Interviewer: The target is an acylphosphatase from Bacillaceae: MKYVRIHVRGRVQGVGFRFFTQQLAMEHHVFGWVRNEDDGSVLIEATADDQDMKNFITQIKQGPSRFAKVQEADVTKLKGDPGFTSFGIKG

The starting binder is a nanobody, numbered sequentially along its chain: EVQLVESGGGLVQAGGSLRLSCAASGFTVSSAFMYWYRQAPGKEREWVAAIGPGDITYYADSVKGRFTISRDNSKNTVYLQMNSLKPEDTAVYYCNVDYFGPGGGGGYYWGQGTQVTVSS

The predicted pose of the binder on its target:
Amino acid sequence: MKYVRIHVRGRVQGVGFRFFTQQLAMEHHVFGWVRNEDDGSVLIEATADDQDMKNFITQIKQGPSRFAKVQEADVTKLKGDPGFTSFGIKG
Amino acid sequence: EVQLVESGGGLVQAGGSLRLSCAASGFTVSSAFMYWYRQAPGKEREWVAAIGPGDITYYADSVKGRFTISRDNSKNTVYLQMNSLKPEDTAVYYCNVDYFGPGGGGGYYWGQGTQVTVSS
């Protein structure tokens, strides 16, 4: 089980990014949440098995929406188990 | 200011139909990503349907073939047509927008919800 934080910058707000991230997470059995940040970026926290996490991160970096343009995606490994059981969109 | 007002909820027998409306103000629905979510008692809010620019639509597996999302740009309103309703569809239904306003002030706005109750 991997636990990561992904900080995404680019044209990523108002373009369906959070919705398509949620859909992608469900497809790859990824749990966690996605949130818009005040500075125009998007923040994700996610847990998944190693291969599912690798696939998820790859797709996030490519842009989960055709309307989005990802310029930067910073991935940080986190410790512990947050106990996520679904993938939600936070405000 | 962005506002979303849901209506059309009510009590219906299993197998019945309802159409929900989401009247929007403060932005144009035709250029936004619009969503329906629902929340049953004691459960997390879950996504139901989405409509994006160009009238591209998406549905949760649990509602595919039964629910249809649409919009009427002349009324700035999004609809959810719900057919073949099941008791499992009982929930408060919320309209939601992922909006990017002038000057970069995007937002994720919710309506107050409308109750749908499907009797067995």
């Amino acid at each position: 089980m991997k636990y990561v934080r992904i900080h995404v910058r680019g044209r990523v707000q108002g373009v369906g990014f959070r919705f398509f991230t949620q859909q992608l997470a469900m497809e790859h059995h990824v749990f966690g949440w996605v949130r818009n940040e005040d500075d125009g970026s998007v923040l994700i926290e996610a847990t998944a098995d190693d291969q599912d996490m690798k696939n998820f991160i790859t797709q996030i970096k490519q842009g989960p929406s055709r309307f989005a343009k990802v310029q930067e995606a910073d991935v940080t490994k986190l410790k512990g188990d947050p106990g996520f059981t679904s993938f939600g969109i936070k405000g | 200011e962005v506002q979303l007002v849901e209506s059309g909820g009510g009590l219906v027998q299993a197998g019945g139909s309802l159409r929900l409306s989401c009247a929007a103000s403060g932005f144009t629905v035709s250029s936004a990503f619009m969503y329906w979510y629902r929340q049953a008692p004691g459960k997390e809010r879950e996504w139901v349907a989405a409509i994006g620019p160009g009238d591209i639509t998406y549905y949760a597996d649990s509602v595919k073939g039964r629910f249809t999302i649409s919009r009427d740009n002349s009324k700035n309103t999004v609809y959810l047509q719900m057919n073949s309703l099941k008791p499992e569809d009982t929930a408060v239904y919320y309209c939601n927008v992922d909006y990017f306003g002038p000057g970069g002030g995007g937002g994720y706005y919710w309506g107050q919800g409308t109750q749908v109750t499907v009797s067995s």

Which site are we looking at?

Designer: On the target, it spans loop residues Q13 to G16, helical residues F17 to F20 and Q23, strand residues N36 and G40, and further loop residues D38, R66, F67, I89 and G91. Every structure and every verdict on binding here comes from computation, not experiment.

Interviewer: The first step is Y35->M + D98->L, in CDR1 and CDR3. What do those residues touch?

Designer: That is unknown, since the starting nanobody has no reliable pose. The predicted effect is negative. The variant also fails to settle on the target, so contacts cannot explain the result.

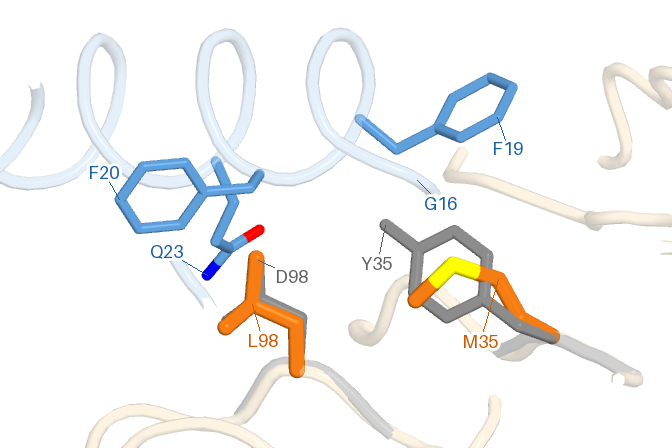
Y35->M + D98->L near target G16, F19, F20 and Q23, with the old binder overlaid on the new pose, old side chains gray, new ones orange and target residues blue. In every panel, a dashed line is a polar contact in that particular model; the description keeps to bonds found in a majority of the models.

Interviewer: What about F33->Y, in CDR1?

Designer: F33 likewise has no dependable contacts yet. Adding the hydroxyl has a negative predicted effect. The pose stays uncertain, and we keep the starting sequence.

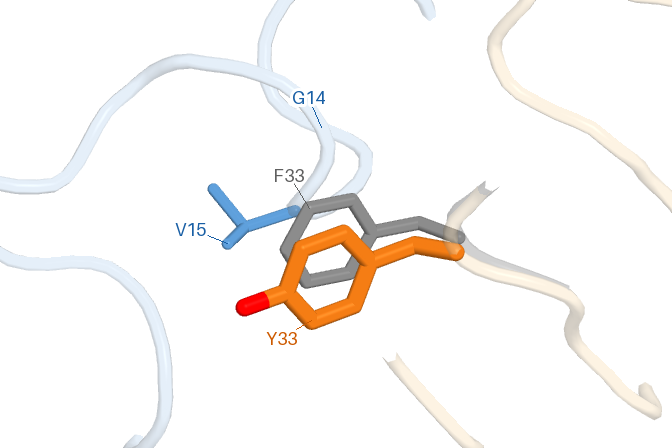
F33->Y near target G14 and V15, with the old binder overlaid on the new pose.

Interviewer: And G54->D, in CDR2?

Designer: The glycine has no established partner. Here the predicted effect is positive, and this becomes the working design. A credible pose appears, with D54 forming a salt bridge to target R66. That charge pair probably helps fix the nanobody's orientation.

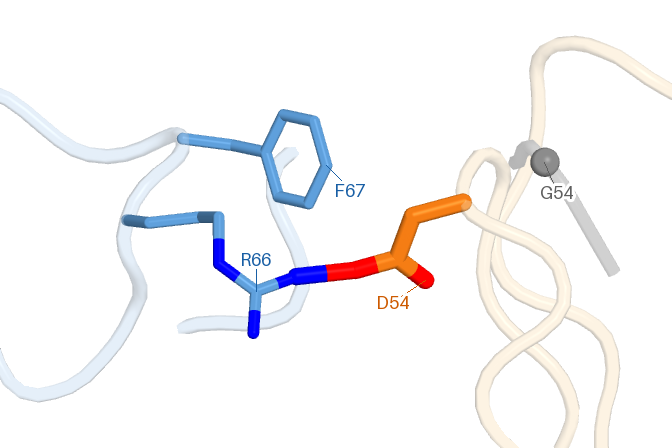
G54->D with target R66 and F67.

Interviewer: How does P53->G + Y108->F fare?

Designer: P53 in CDR2 rests against target F67, and Y108 in CDR3 against target R18 and G91. The predicted effect is strongly negative, and the pose becomes unreliable. Glycine may loosen the loop carrying D54, while phenylalanine lacks tyrosine's hydroxyl, but their shares cannot be separated.

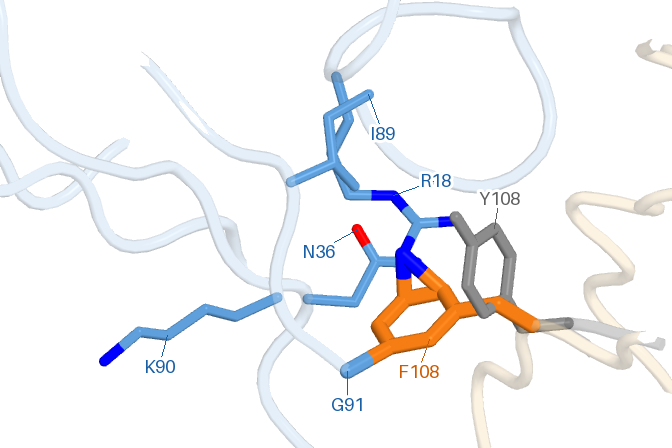
Y108->F with target R18, N36, I89, K90 and G91.

Interviewer: Next is F33->D + I56->L.

Designer: F33 now lies against target V15, G16, F20 and F67, while I56 in CDR2 has no consistent partner. This pair has a strongly negative predicted effect, leaving no trustworthy pose. Burying a carboxylate in a nonpolar patch is plausibly costly, though the leucine may contribute.

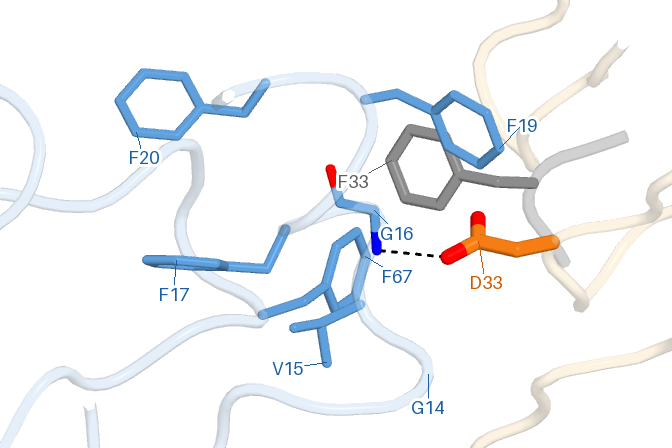
F33->D with target G14, V15, G16, F17, F19, F20 and F67.

Interviewer: What happens with A50->W + Y58->F?

Designer: Both CDR2 residues touch target F19, and Y58 also reaches F20. Again the predicted effect is strongly negative, with no dependable placement. Tryptophan may be too bulky for a space that alanine fills, although the lost tyrosine hydroxyl could matter too.

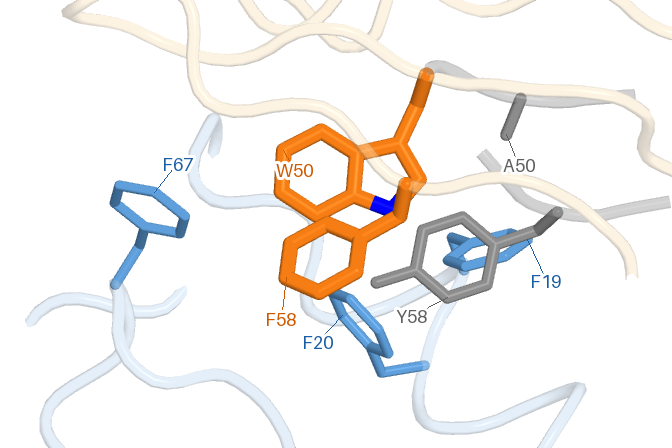
A50->W + Y58->F with target F19, F20 and F67.

Interviewer: And D98->G + F100->V, in CDR3?

Designer: D98 forms a salt bridge with target R18, and F100 leans on target Q13. The predicted effect is negative by a wide margin, and the binder loses its defined pose. Removing the charge pair is a likely cause, but the valine is not tested alone.

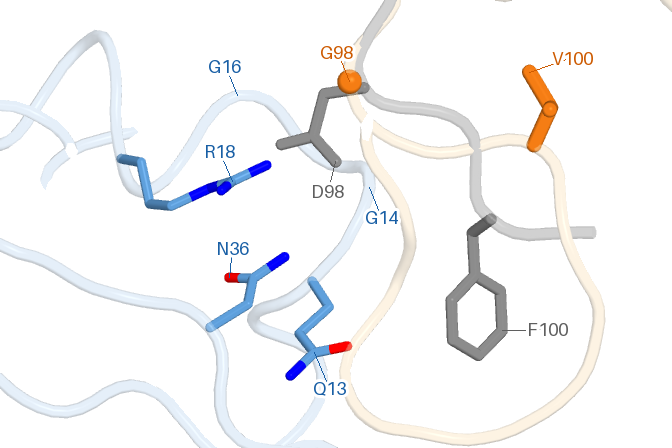
D98->G + F100->V near target Q13, G14, G16, R18 and N36, with the variant overlaid on the earlier design's pose.

Interviewer: What does Y108->T do by itself?

Designer: It removes the ring lying against target R18 and G91. The predicted effect is neutral, so the working design stands. Threonine hydrogen-bonds to R18, and binder D54 adds packing against target R66. A polar contact can apparently stand in for the ring.

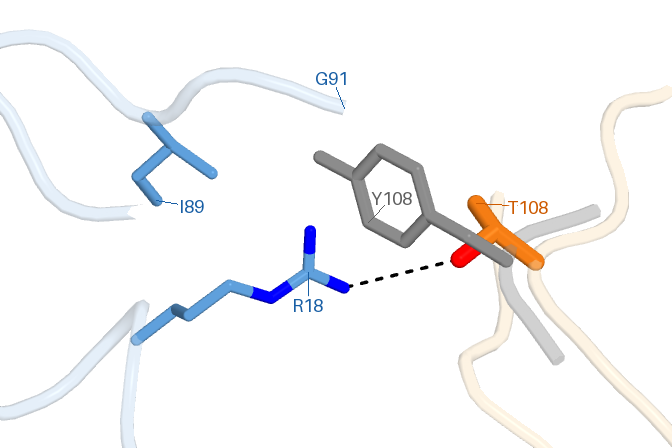
Y108->T with target R18, I89 and G91.

Interviewer: How about G106->S, also in CDR3?

Designer: G106 only grazes target Q13. The predicted effect is negligible, and we keep glycine. Serine makes the same faint contact, so its hydroxyl seems to add little.

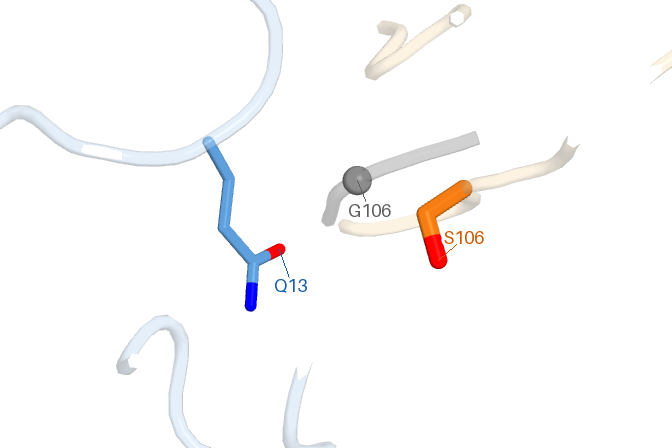
G106->S with target Q13.

Interviewer: Then comes F100->A + Y108->D.

Designer: These replace the rings touching target Q13 and target R18 and G91, respectively. Together they have a positive predicted effect, and both enter the working design. D108 forms a salt bridge with R18, A100 brushes Q13 and target G14, and the backbone of binder G106 hydrogen-bonds to Q13. The acid suits the arginine, and alanine may let the loop approach more closely, but neither earns the credit alone.

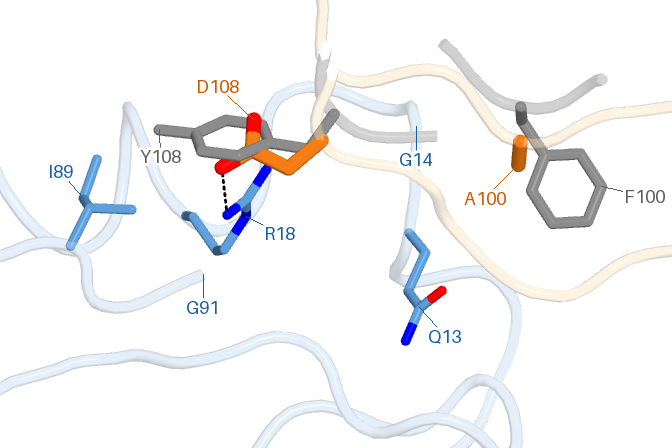
F100->A + Y108->D with target Q13, G14, R18, I89 and G91.

Interviewer: What about G105->K, in the same loop?

Designer: G105 has only a glancing contact with target Q13. The predicted effect is positive, so lysine is carried forward. It reaches across to pack against target D38. Its length and positive charge probably suit that acidic spot, although no salt bridge appears.

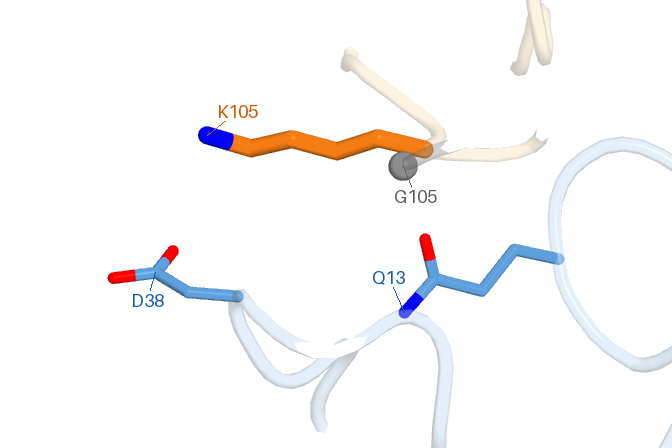
G105->K with target Q13 and D38.

Interviewer: And F33->M + G107->Y?

Designer: F33 covers target V15, G16, F20 and F67, whereas G107 in CDR3 has no stable contact. The predicted effect is strongly positive, and both substitutions stay. M33 nestles against target F19, F20 and F67. Binder D98 gains a hydrogen bond to the G16 backbone, and A100 sits more firmly on target G14. Flexible methionine may fit the aromatic cluster better. Y107 has no lasting target contact, but it could shape the loop, so the credit remains unassigned.

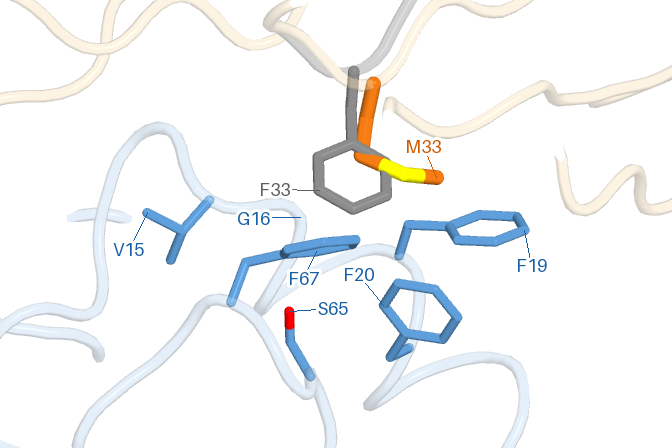
F33->M with target V15, G16, F19, F20, S65 and F67.

Interviewer: What follows from A50->T + D98->S?

Designer: A50 touches target F19. D98 pairs with target R18, packs against G14 and hydrogen-bonds to the backbone of G14 and G16. The predicted effect comes out negative. T50 still touches F19, and binder K105 picks up packing on target D38, but S98 manages only a hydrogen bond to R18. Losing the carboxylate's network is the likelier cause, though threonine may play a part.

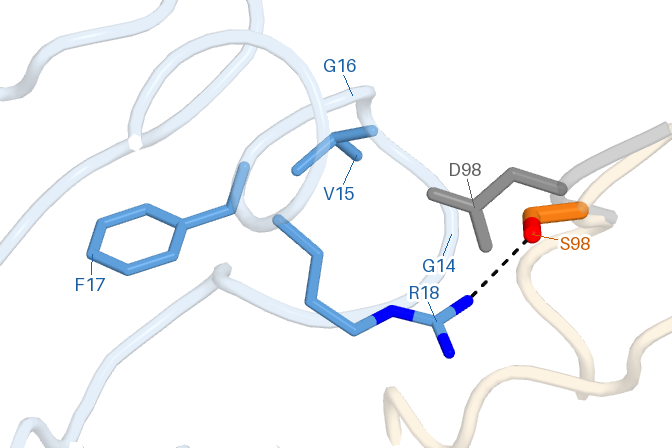
D98->S with target G14, V15, G16, F17 and R18.

Interviewer: How does K105->Q compare?

Designer: In the working design, K105 now hydrogen-bonds to the backbone of target D38. Swapping it has a negative predicted effect. Glutamine keeps that bond and packs against D38, but binder D98 loses its bond to the target G16 backbone. The positive charge may matter here, or the loop may shift.

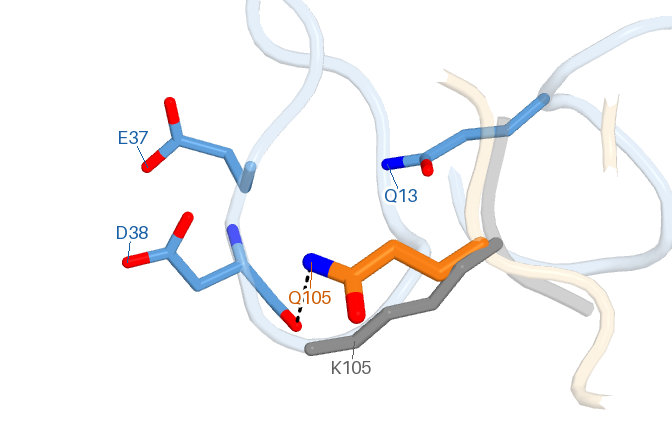
K105->Q with target Q13, E37 and D38.

Interviewer: And D54->N + A100->N?

Designer: D54 pairs with target R66 and touches F67, while A100 sits on target G14. The predicted effect is sharply negative. N54 retains F67 but loses the salt bridge, and binder Y58 slips off target F19. N100 keeps G14 and adds a hydrogen bond to the target Q13 backbone. The missing charge at 54 is the natural suspect, since the pose first appears with that aspartate, but it is not isolated here.

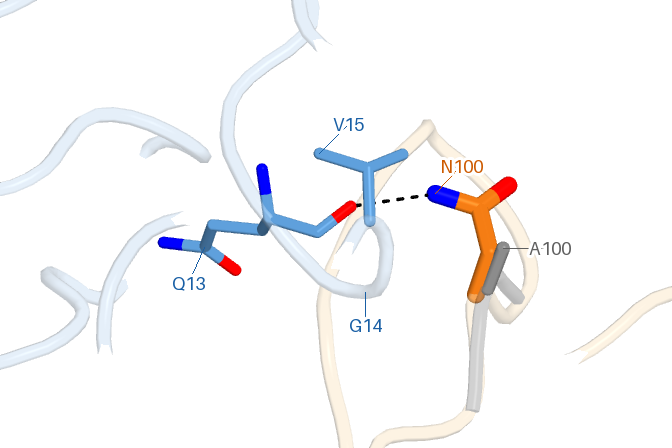
A100->N with target Q13, G14 and V15.

Interviewer: What about Y58->S + Y99->T?

Designer: Y58 lies against target F19 and F20, and Y99 in CDR3 just skims target G14. There is a large negative predicted effect. S58 hardly reaches F19, T99 still skims G14, and binder K105 gains packing on target D38. Lost aromatic packing at 58 probably hurts, though Y99 might also support its loop.

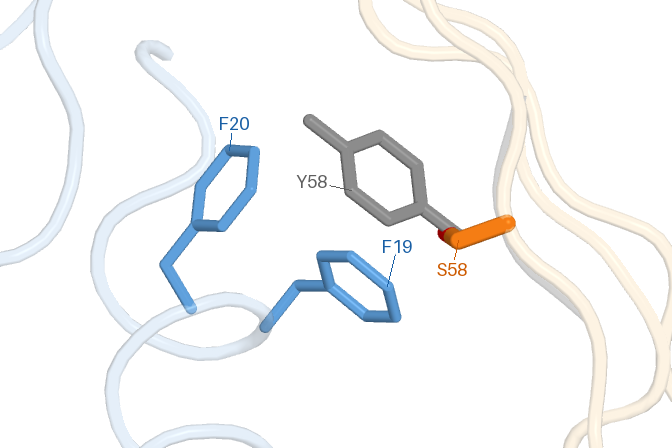
Y58->S with target F19 and F20.

Interviewer: Which design comes out best overall?

Designer: The one carrying F33->M + G54->D + F100->A + G105->K + G107->Y + Y108->D. It is predicted to be far better than the start, with a confidently modelled interface: EVQLVESGGGLVQAGGSLRLSCAASGFTVSSAMMYWYRQAPGKEREWVAAIGPDDITYYADSVKGRFTISRDNSKNTVYLQMNSLKPEDTAVYYCNVDYAGPGGKGYDYWGQGTQVTVSS

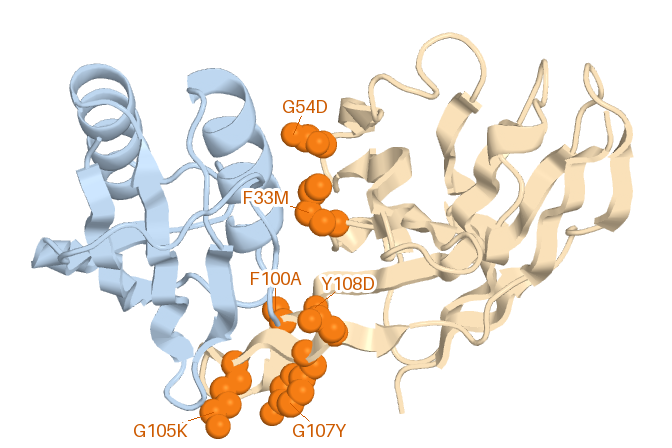
The whole final complex, with the target pale blue, the binder pale orange and the side chains that differ from the start as orange spheres.

Interviewer: So what does this target want from a binder?

Designer: The predictions favor nonpolar packing on its F19, F20 and F67, flanked by charge pairs. Binder M33 touches all three rings, and Y58 covers F19 and F20. Y35, a small A50 and framework W47 also meet F19, with W47 reaching target Q23, while P53 rests on F67.

The target's arginines favor acids: binder D54 for R66, and D98 and D108 for R18. D98 also bonds to the target backbone at G14 and G16. Nearby, the models favor lysine at binder 105 for target D38 and accommodate alanine at 100 against G14, while the G106 backbone bonds to target Q13.

They argue against removing the acids at binder 54 or 98, or swapping lysine 105 for glutamine. Charge at 33, glycine at 53, great bulk at 50 and a small residue at 58 also look unfavorable. Apart from the lysine, these cautions rest on paired substitutions, so they remain inferences.